# Editing a minibinder against UDP-N-acetylglucosamine pyrophosphorylase

The target was UDP-N-acetylglucosamine pyrophosphorylase.

Target sequence: MTYNDANYQIIILAAGKGTRMESDLPKVMHKVGGVPMLETVLKNSLNVTNDVIIVYSEELKKHLTPYANMCRFVLQEEPKGTAHATYAAIDLINKNKIILVLYADHPLITPKLMHELIAYLSLTNSALVTLSFERANPVQYGRIATDKNGEFLEIIEHKNASAEEKNIKLCNSGIMAFSSEILNKYLPLFATNTNGHKEVYLTEIVKICKNHGEKVSYLLSTDHDLIVGVNTKNELEEANNIFAQNKS

Starting binder sequence: SENEELQFALFKMLTERIEAKLLAAFLIELAEALNKGEKEVKVGSRTFTIDELREMVKNGDLDELIKAIEE

All structures were computed, and each effect on binding was estimated from the modelled interface rather than measured.

## Design 1: Q7I, G44I, E70V

Together, Q7I, G44I and E70V were predicted to be very harmful. In the starting binder, Gln7 rested against target Leu123, Gly44 grazed target Met1, and Glu70 had no consistent partner. The edited binder could not be placed reliably, leaving the cause open. Isoleucine lacks glutamine's hydrogen-bonding groups, and it may also have strained the loop at position 44.

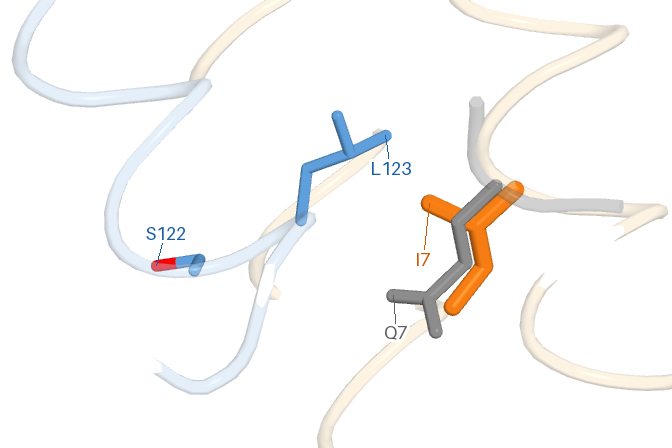
Q7I beside target Ser122 and Leu123, with the old side chain gray, the new one orange and target residues blue. Only one of the repeated predictions is pictured each time, with dashes for its possible hydrogen bonds; the text follows the consensus of the predictions, so the two can differ.

## Design 2: F11R, A25E, A31N

Predicted affinity fell when F11R, A25E and A31N were made in the starting sequence. Binder Phe11 had covered target Ala119, Tyr120, Leu123 and Leu219, whereas Arg11 kept only Tyr120 and Leu123. A charged side chain probably suited this nonpolar patch poorly. However, binder Asn31 also sat more loosely on target Ser122 than alanine had, and the whole binder shifted, so the cause may have been shared.

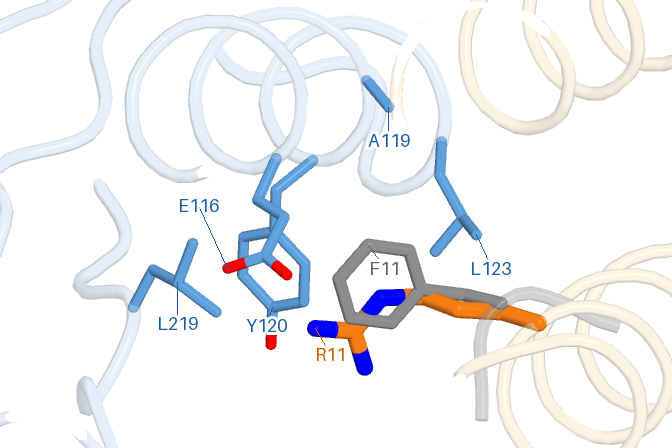
F11R with target Ala119, Tyr120, Leu123 and Leu219.

## Design 3: Q7I, F26Y, E71D

Q7I, F26Y and E71D were predicted to destabilize the complex severely. Binder Phe26 and Glu71 had only brushed target Met1, and no dependable binding arrangement emerged after editing. Sharing Q7I with design 1 cast suspicion on that edit, although it was never tested alone.

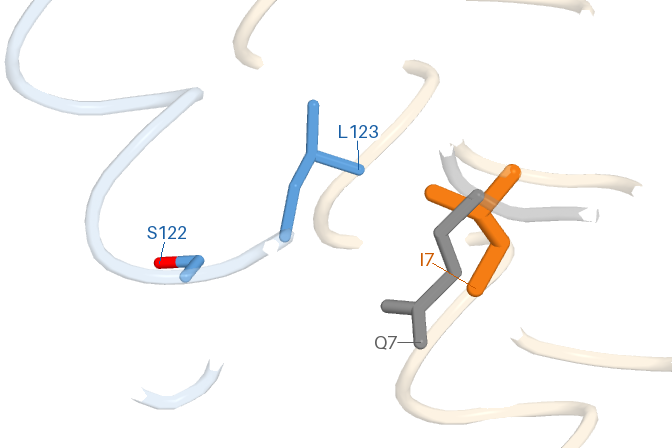
Q7I near target Ser122 and Leu123.

## Design 4: A20Q, E70D, E71A

With A20Q, E70D and E71A, predicted affinity fell sharply. Of the binder residues replaced, only Ala20 had been in firm contact, lying against target Lys112. The longer glutamine may have crowded that spot, but the new complex was too uncertain to show this.

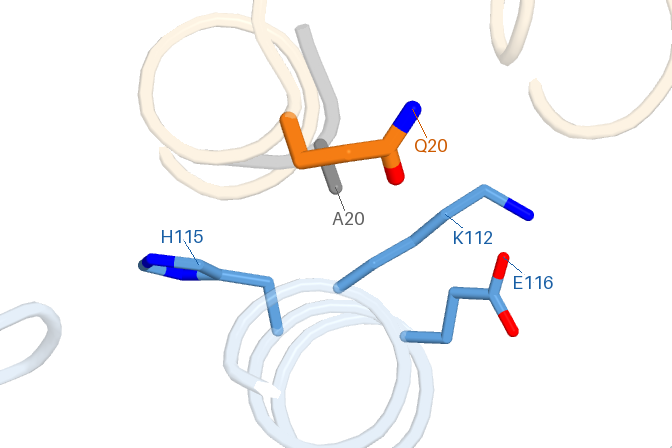
A20Q with target Lys112, His115 and Glu116.

## Design 5: F11W, E16W, E29F

The aromatic edits F11W, E16W and E29F were predicted to weaken binding greatly. Despite its size, binder Trp11 lost contact with target Ala119 and Leu219. Binder Trp16 could not replace the salt bridge from Glu16 to target Lys112, while binder position 29 stayed against target Met1. The bridge from binder Glu4 to target Lys215 also disappeared. Poorer packing and lost charge pairs probably both contributed.

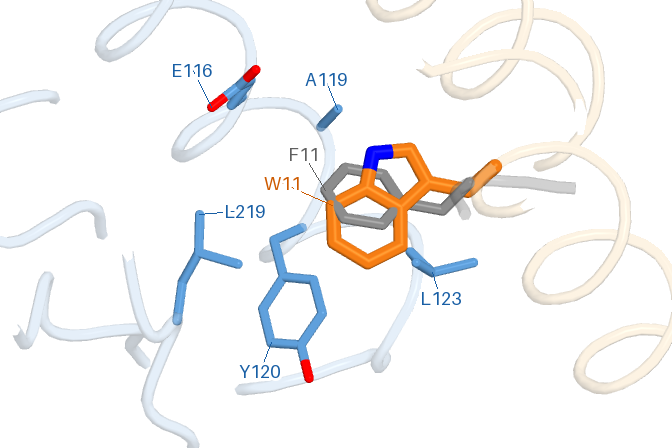
F11W among target Ala119, Tyr120, Leu123 and Leu219.

## Design 6: E16D

E16D alone was predicted to strengthen binding, and this design replaced the starting binder as the parent sequence. Like glutamate, Asp16 in the binder's loop formed a salt bridge with target Lys112 and lay near the like-charged target Glu116. The unchanged contacts did not explain the gain, though the shorter acid may have placed its charge more favorably.

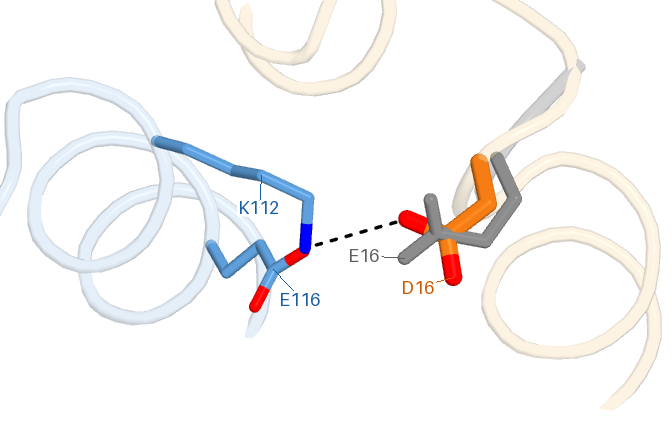
E16D with target Lys112 and Glu116.

## Design 7: F8Q, L22F, I28L

F8Q, L22F and I28L were predicted to be very harmful to the new parent sequence. Binder position 8 kept target Leu123 but lost Tyr120, and binder Phe22 gained target Tyr3. Binder position 28 stayed on target Tyr8 while exchanging Ile98 for Ser122. These modest changes did not clearly account for so large a drop.

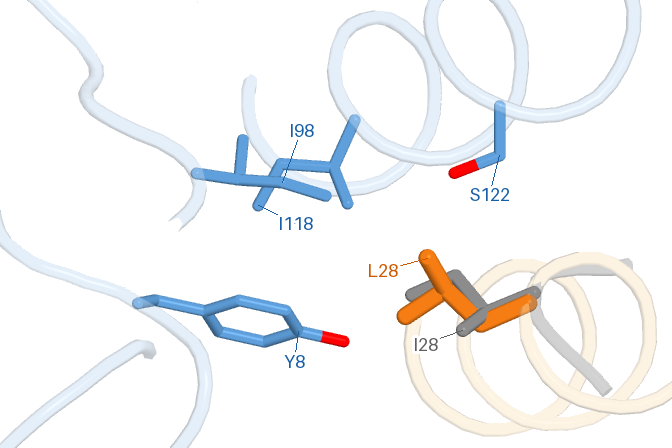
I28L among target Tyr8, Ile98, Ile118 and Ser122.

## Design 8: F8K, I28V, E29D

Predicted affinity rose with F8K, I28V and E29D, and all three were carried forward. Binder Lys8 kept target Leu123 without Tyr120, the smaller Val28 only skimmed target Tyr8 and Ile98, and binder Asp29 let go of target Met1. Although binder Glu4 gained target Thr124, the changes were mostly losses and offered no clear explanation. Aromatic packing at position 8 appeared dispensable.

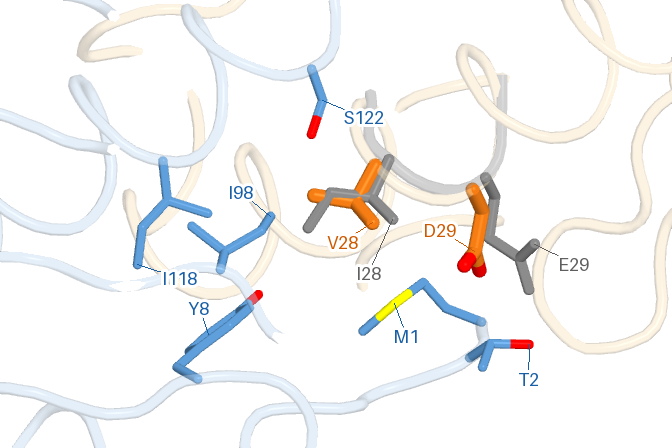
I28V and E29D with target Met1, Tyr8, Ile98, Ile118 and Ser122.

## Design 9: A25R

A25R was predicted to be harmless but brought no gain, so it was not kept. Binder Ala25 had lightly touched target Met1, Tyr3 and Tyr8, whereas Arg25 lay against Tyr3 and hydrogen-bonded to it. The cost of ordering and partly burying a long, charged side chain may have offset the new bond.

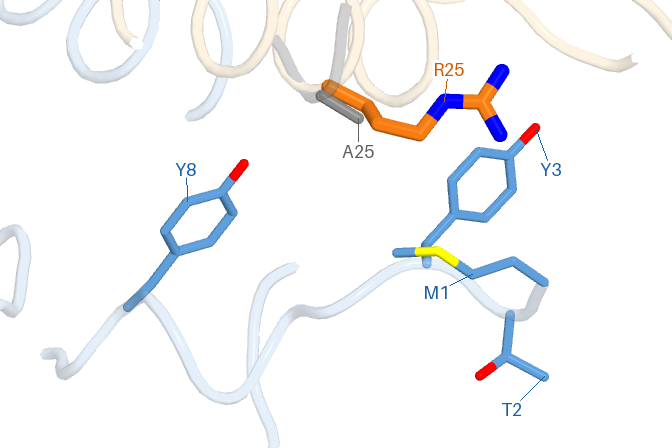
A25R near target Met1, Thr2, Tyr3 and Tyr8.

## Design 10: A20P, L23F, L27F

A20P, L23F and L27F were predicted to stabilize the complex and joined the parent sequence. All lay in the binder's second helix. Leu23 had lacked a regular partner, but Phe23 reached target Glu116 and Ala119. Binder Phe27 kept target Ala119 and added Leu123, while binder Pro20 retained alanine's contacts with target Lys112 and His115. The rings plausibly covered the target helix more fully, although no edit was isolated.

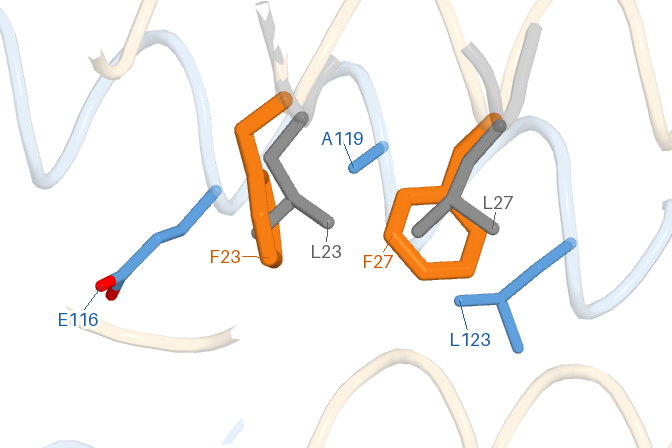
L27F and L23F with target Glu116, Ala119 and Leu123.

## Design 11: K21L, F26V, N35T

Predicted affinity fell steeply after K21L, F26V and N35T. In the parent sequence, Lys21 lay against target Tyr3 and His115, Phe26 against target Met1, and Asn35 just reached target Asn125. The new design had no trustworthy placement. Shortening two contacting side chains may have removed support for the binder's second helix.

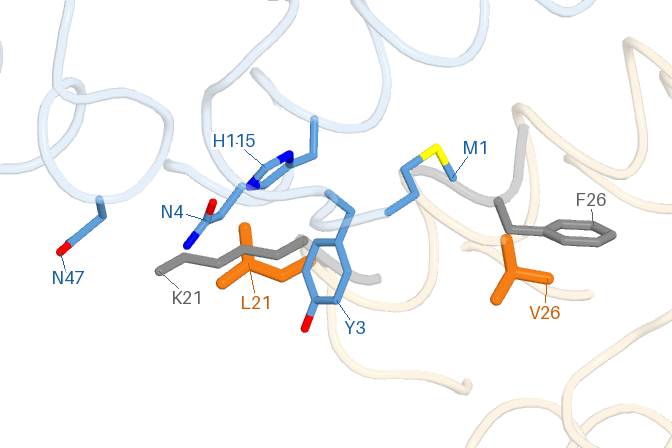
K21L and F26V with target Met1, Tyr3 and His115.

## Design 12: P20A, D29G, V43L

P20A, D29G and V43L left predicted affinity about level, and the parent sequence was retained. Binder Ala20 still met target Lys112 and His115, and binder Leu43 met target Met1 as valine had. Position 29 lost only a glancing contact. The tolerated return to alanine suggested that proline was not essential to the gain in design 10.

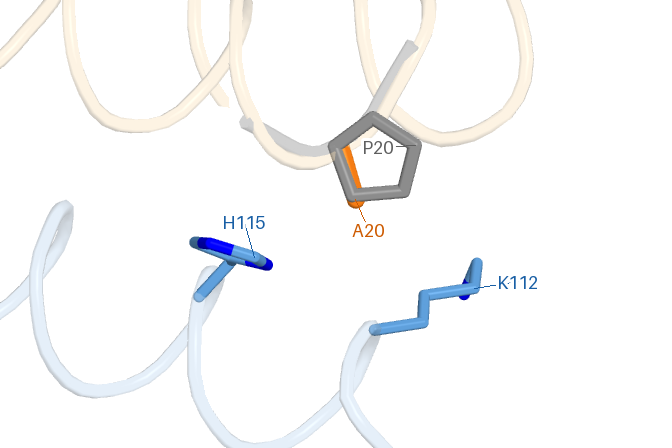
P20A beside target Lys112 and His115.

## Design 13: K8I

K8I was predicted to be essentially neutral and was not adopted. In the parent sequence, Lys8 now formed a salt bridge with target Glu151, whereas Ile8 merely brushed target Leu123. Binder Ala25 and Phe26 also lost their packing against target Met1. The bridge seemed to add little, perhaps because water competed for both charges.

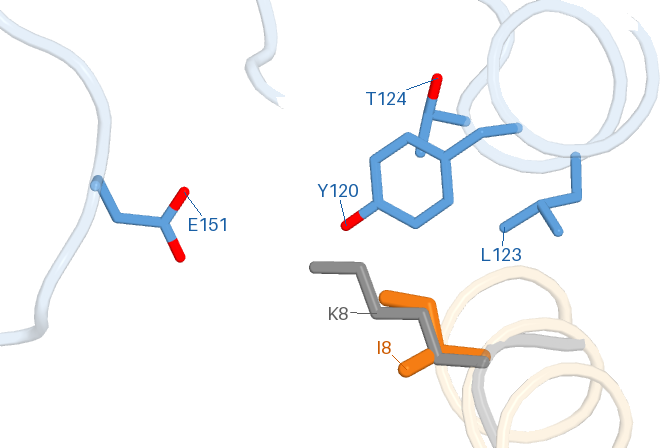
K8I with target Tyr120, Leu123, Thr124 and Glu151.

## Design 14: P20A, A24L, V28T

P20A, A24L and V28T were predicted to weaken binding. Binder Leu24 added target Tyr3, Tyr8 and Ala119 to alanine's partners, His115 and Ile118. Yet binder Phe11 and Phe27 lost target Ala119, binder Lys21 lost target His115, and binder Ala20 lost target Lys112. Leucine may have wedged the helices apart. Binder Thr28, polar and without a lasting contact, could also have contributed.

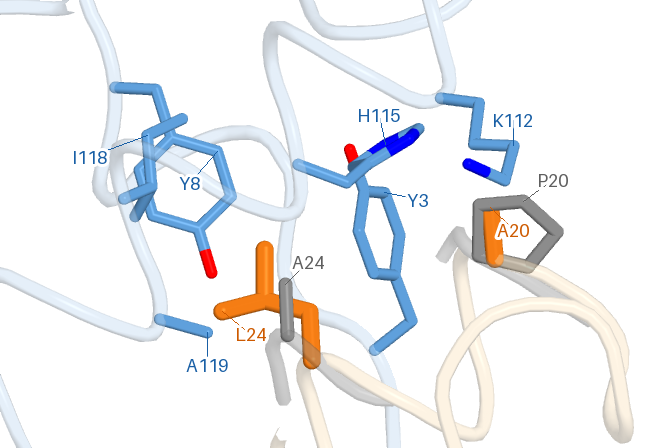
A24L and P20A with target Tyr3, Tyr8, Lys112, His115, Ile118 and Ala119.

## Design 15: K8L, F11L, K21V

K8L, F11L and K21V were predicted to destabilize the complex strongly. Binder Phe11 had spanned target Glu116, Ala119, Tyr120, Leu123 and Leu219, but Leu11 held only Leu123. Binder Leu8 gave up the bridge to target Glu151, while binder Val21 kept lysine's partners. Since design 13 tolerated losing that bridge, removing the ring was a likelier cause, though K21V could not be excluded.

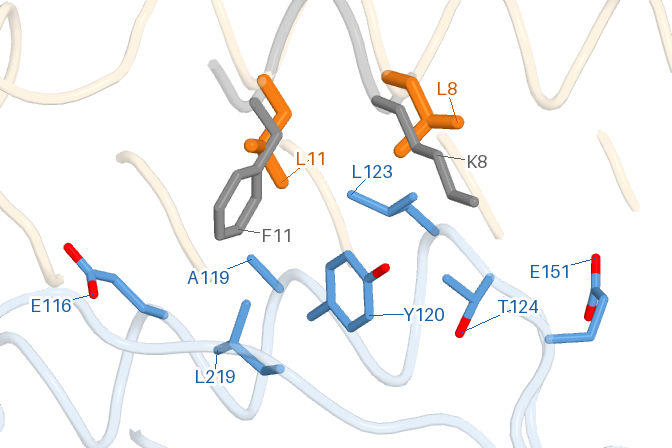
F11L and K8L with target Ala119, Tyr120, Leu123, Glu151 and Leu219.

## Design 16: F26I

The single edit F26I was predicted to be harmful and was discarded. Both binder side chains rested on target Met1, so the contacts gave no explanation. Beta-branched isoleucine may have fitted the helix less well, or the ring may have supported the binder's own fold.

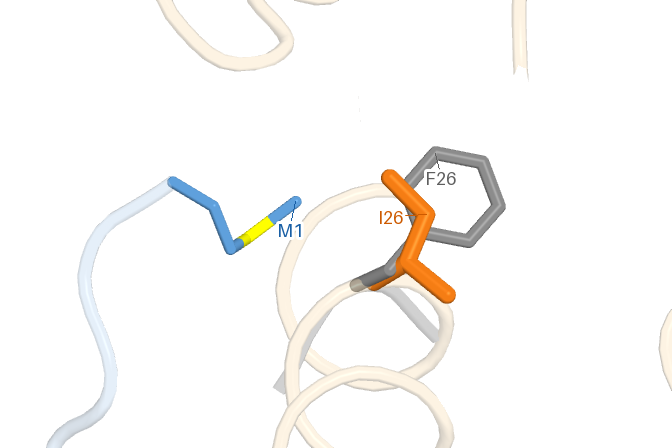
F26I beside target Met1.

## The best design

Design 10 was the best overall, with far stronger predicted binding than the starting sequence. It carried F8K, E16D, A20P, L23F, L27F, I28V and E29D.

Final binder sequence: SENEELQKALFKMLTDRIEPKLFAAFFVDLAEALNKGEKEVKVGSRTFTIDELREMVKNGDLDELIKAIEE

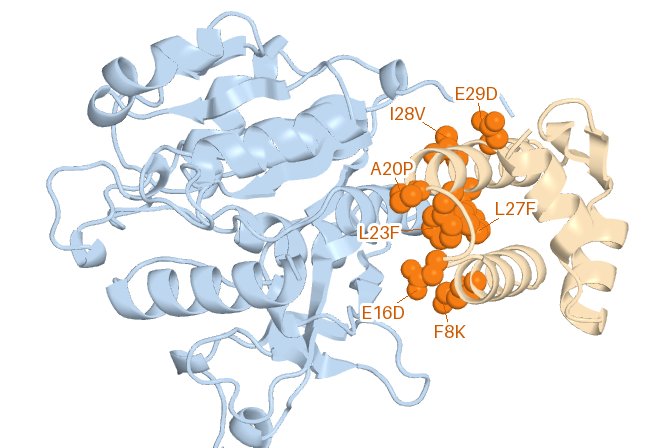
The final complex, with the target pale blue, the binder pale orange and side chains that differ from the start as orange spheres.

## What the predictions favored

The predictions favored phenylalanine at binder positions 11, 23 and 27, covering the target helix around Ala119, Tyr120 and Leu123, and at position 26 beside target Met1. Acidic binder residues flanked this patch: Glu4 paired with target Lys215, and position 16 with target Lys112, where aspartate was preferred to glutamate. The best models also kept compact binder residues at positions 20 (proline or alanine), 24 and 31 (alanine), along with Gln7, which hydrogen-bonded to the backbone of target Leu123, and Lys21 against target Tyr3 and His115. Binder positions 8 and 25 tolerated some variation.

The predictions argued against isoleucine at binder position 26. On the less direct evidence of combined edits, they also disfavored replacing binder Phe11, Gln7 or Lys21, removing the acid at position 16, and putting longer side chains at positions 20 or 24.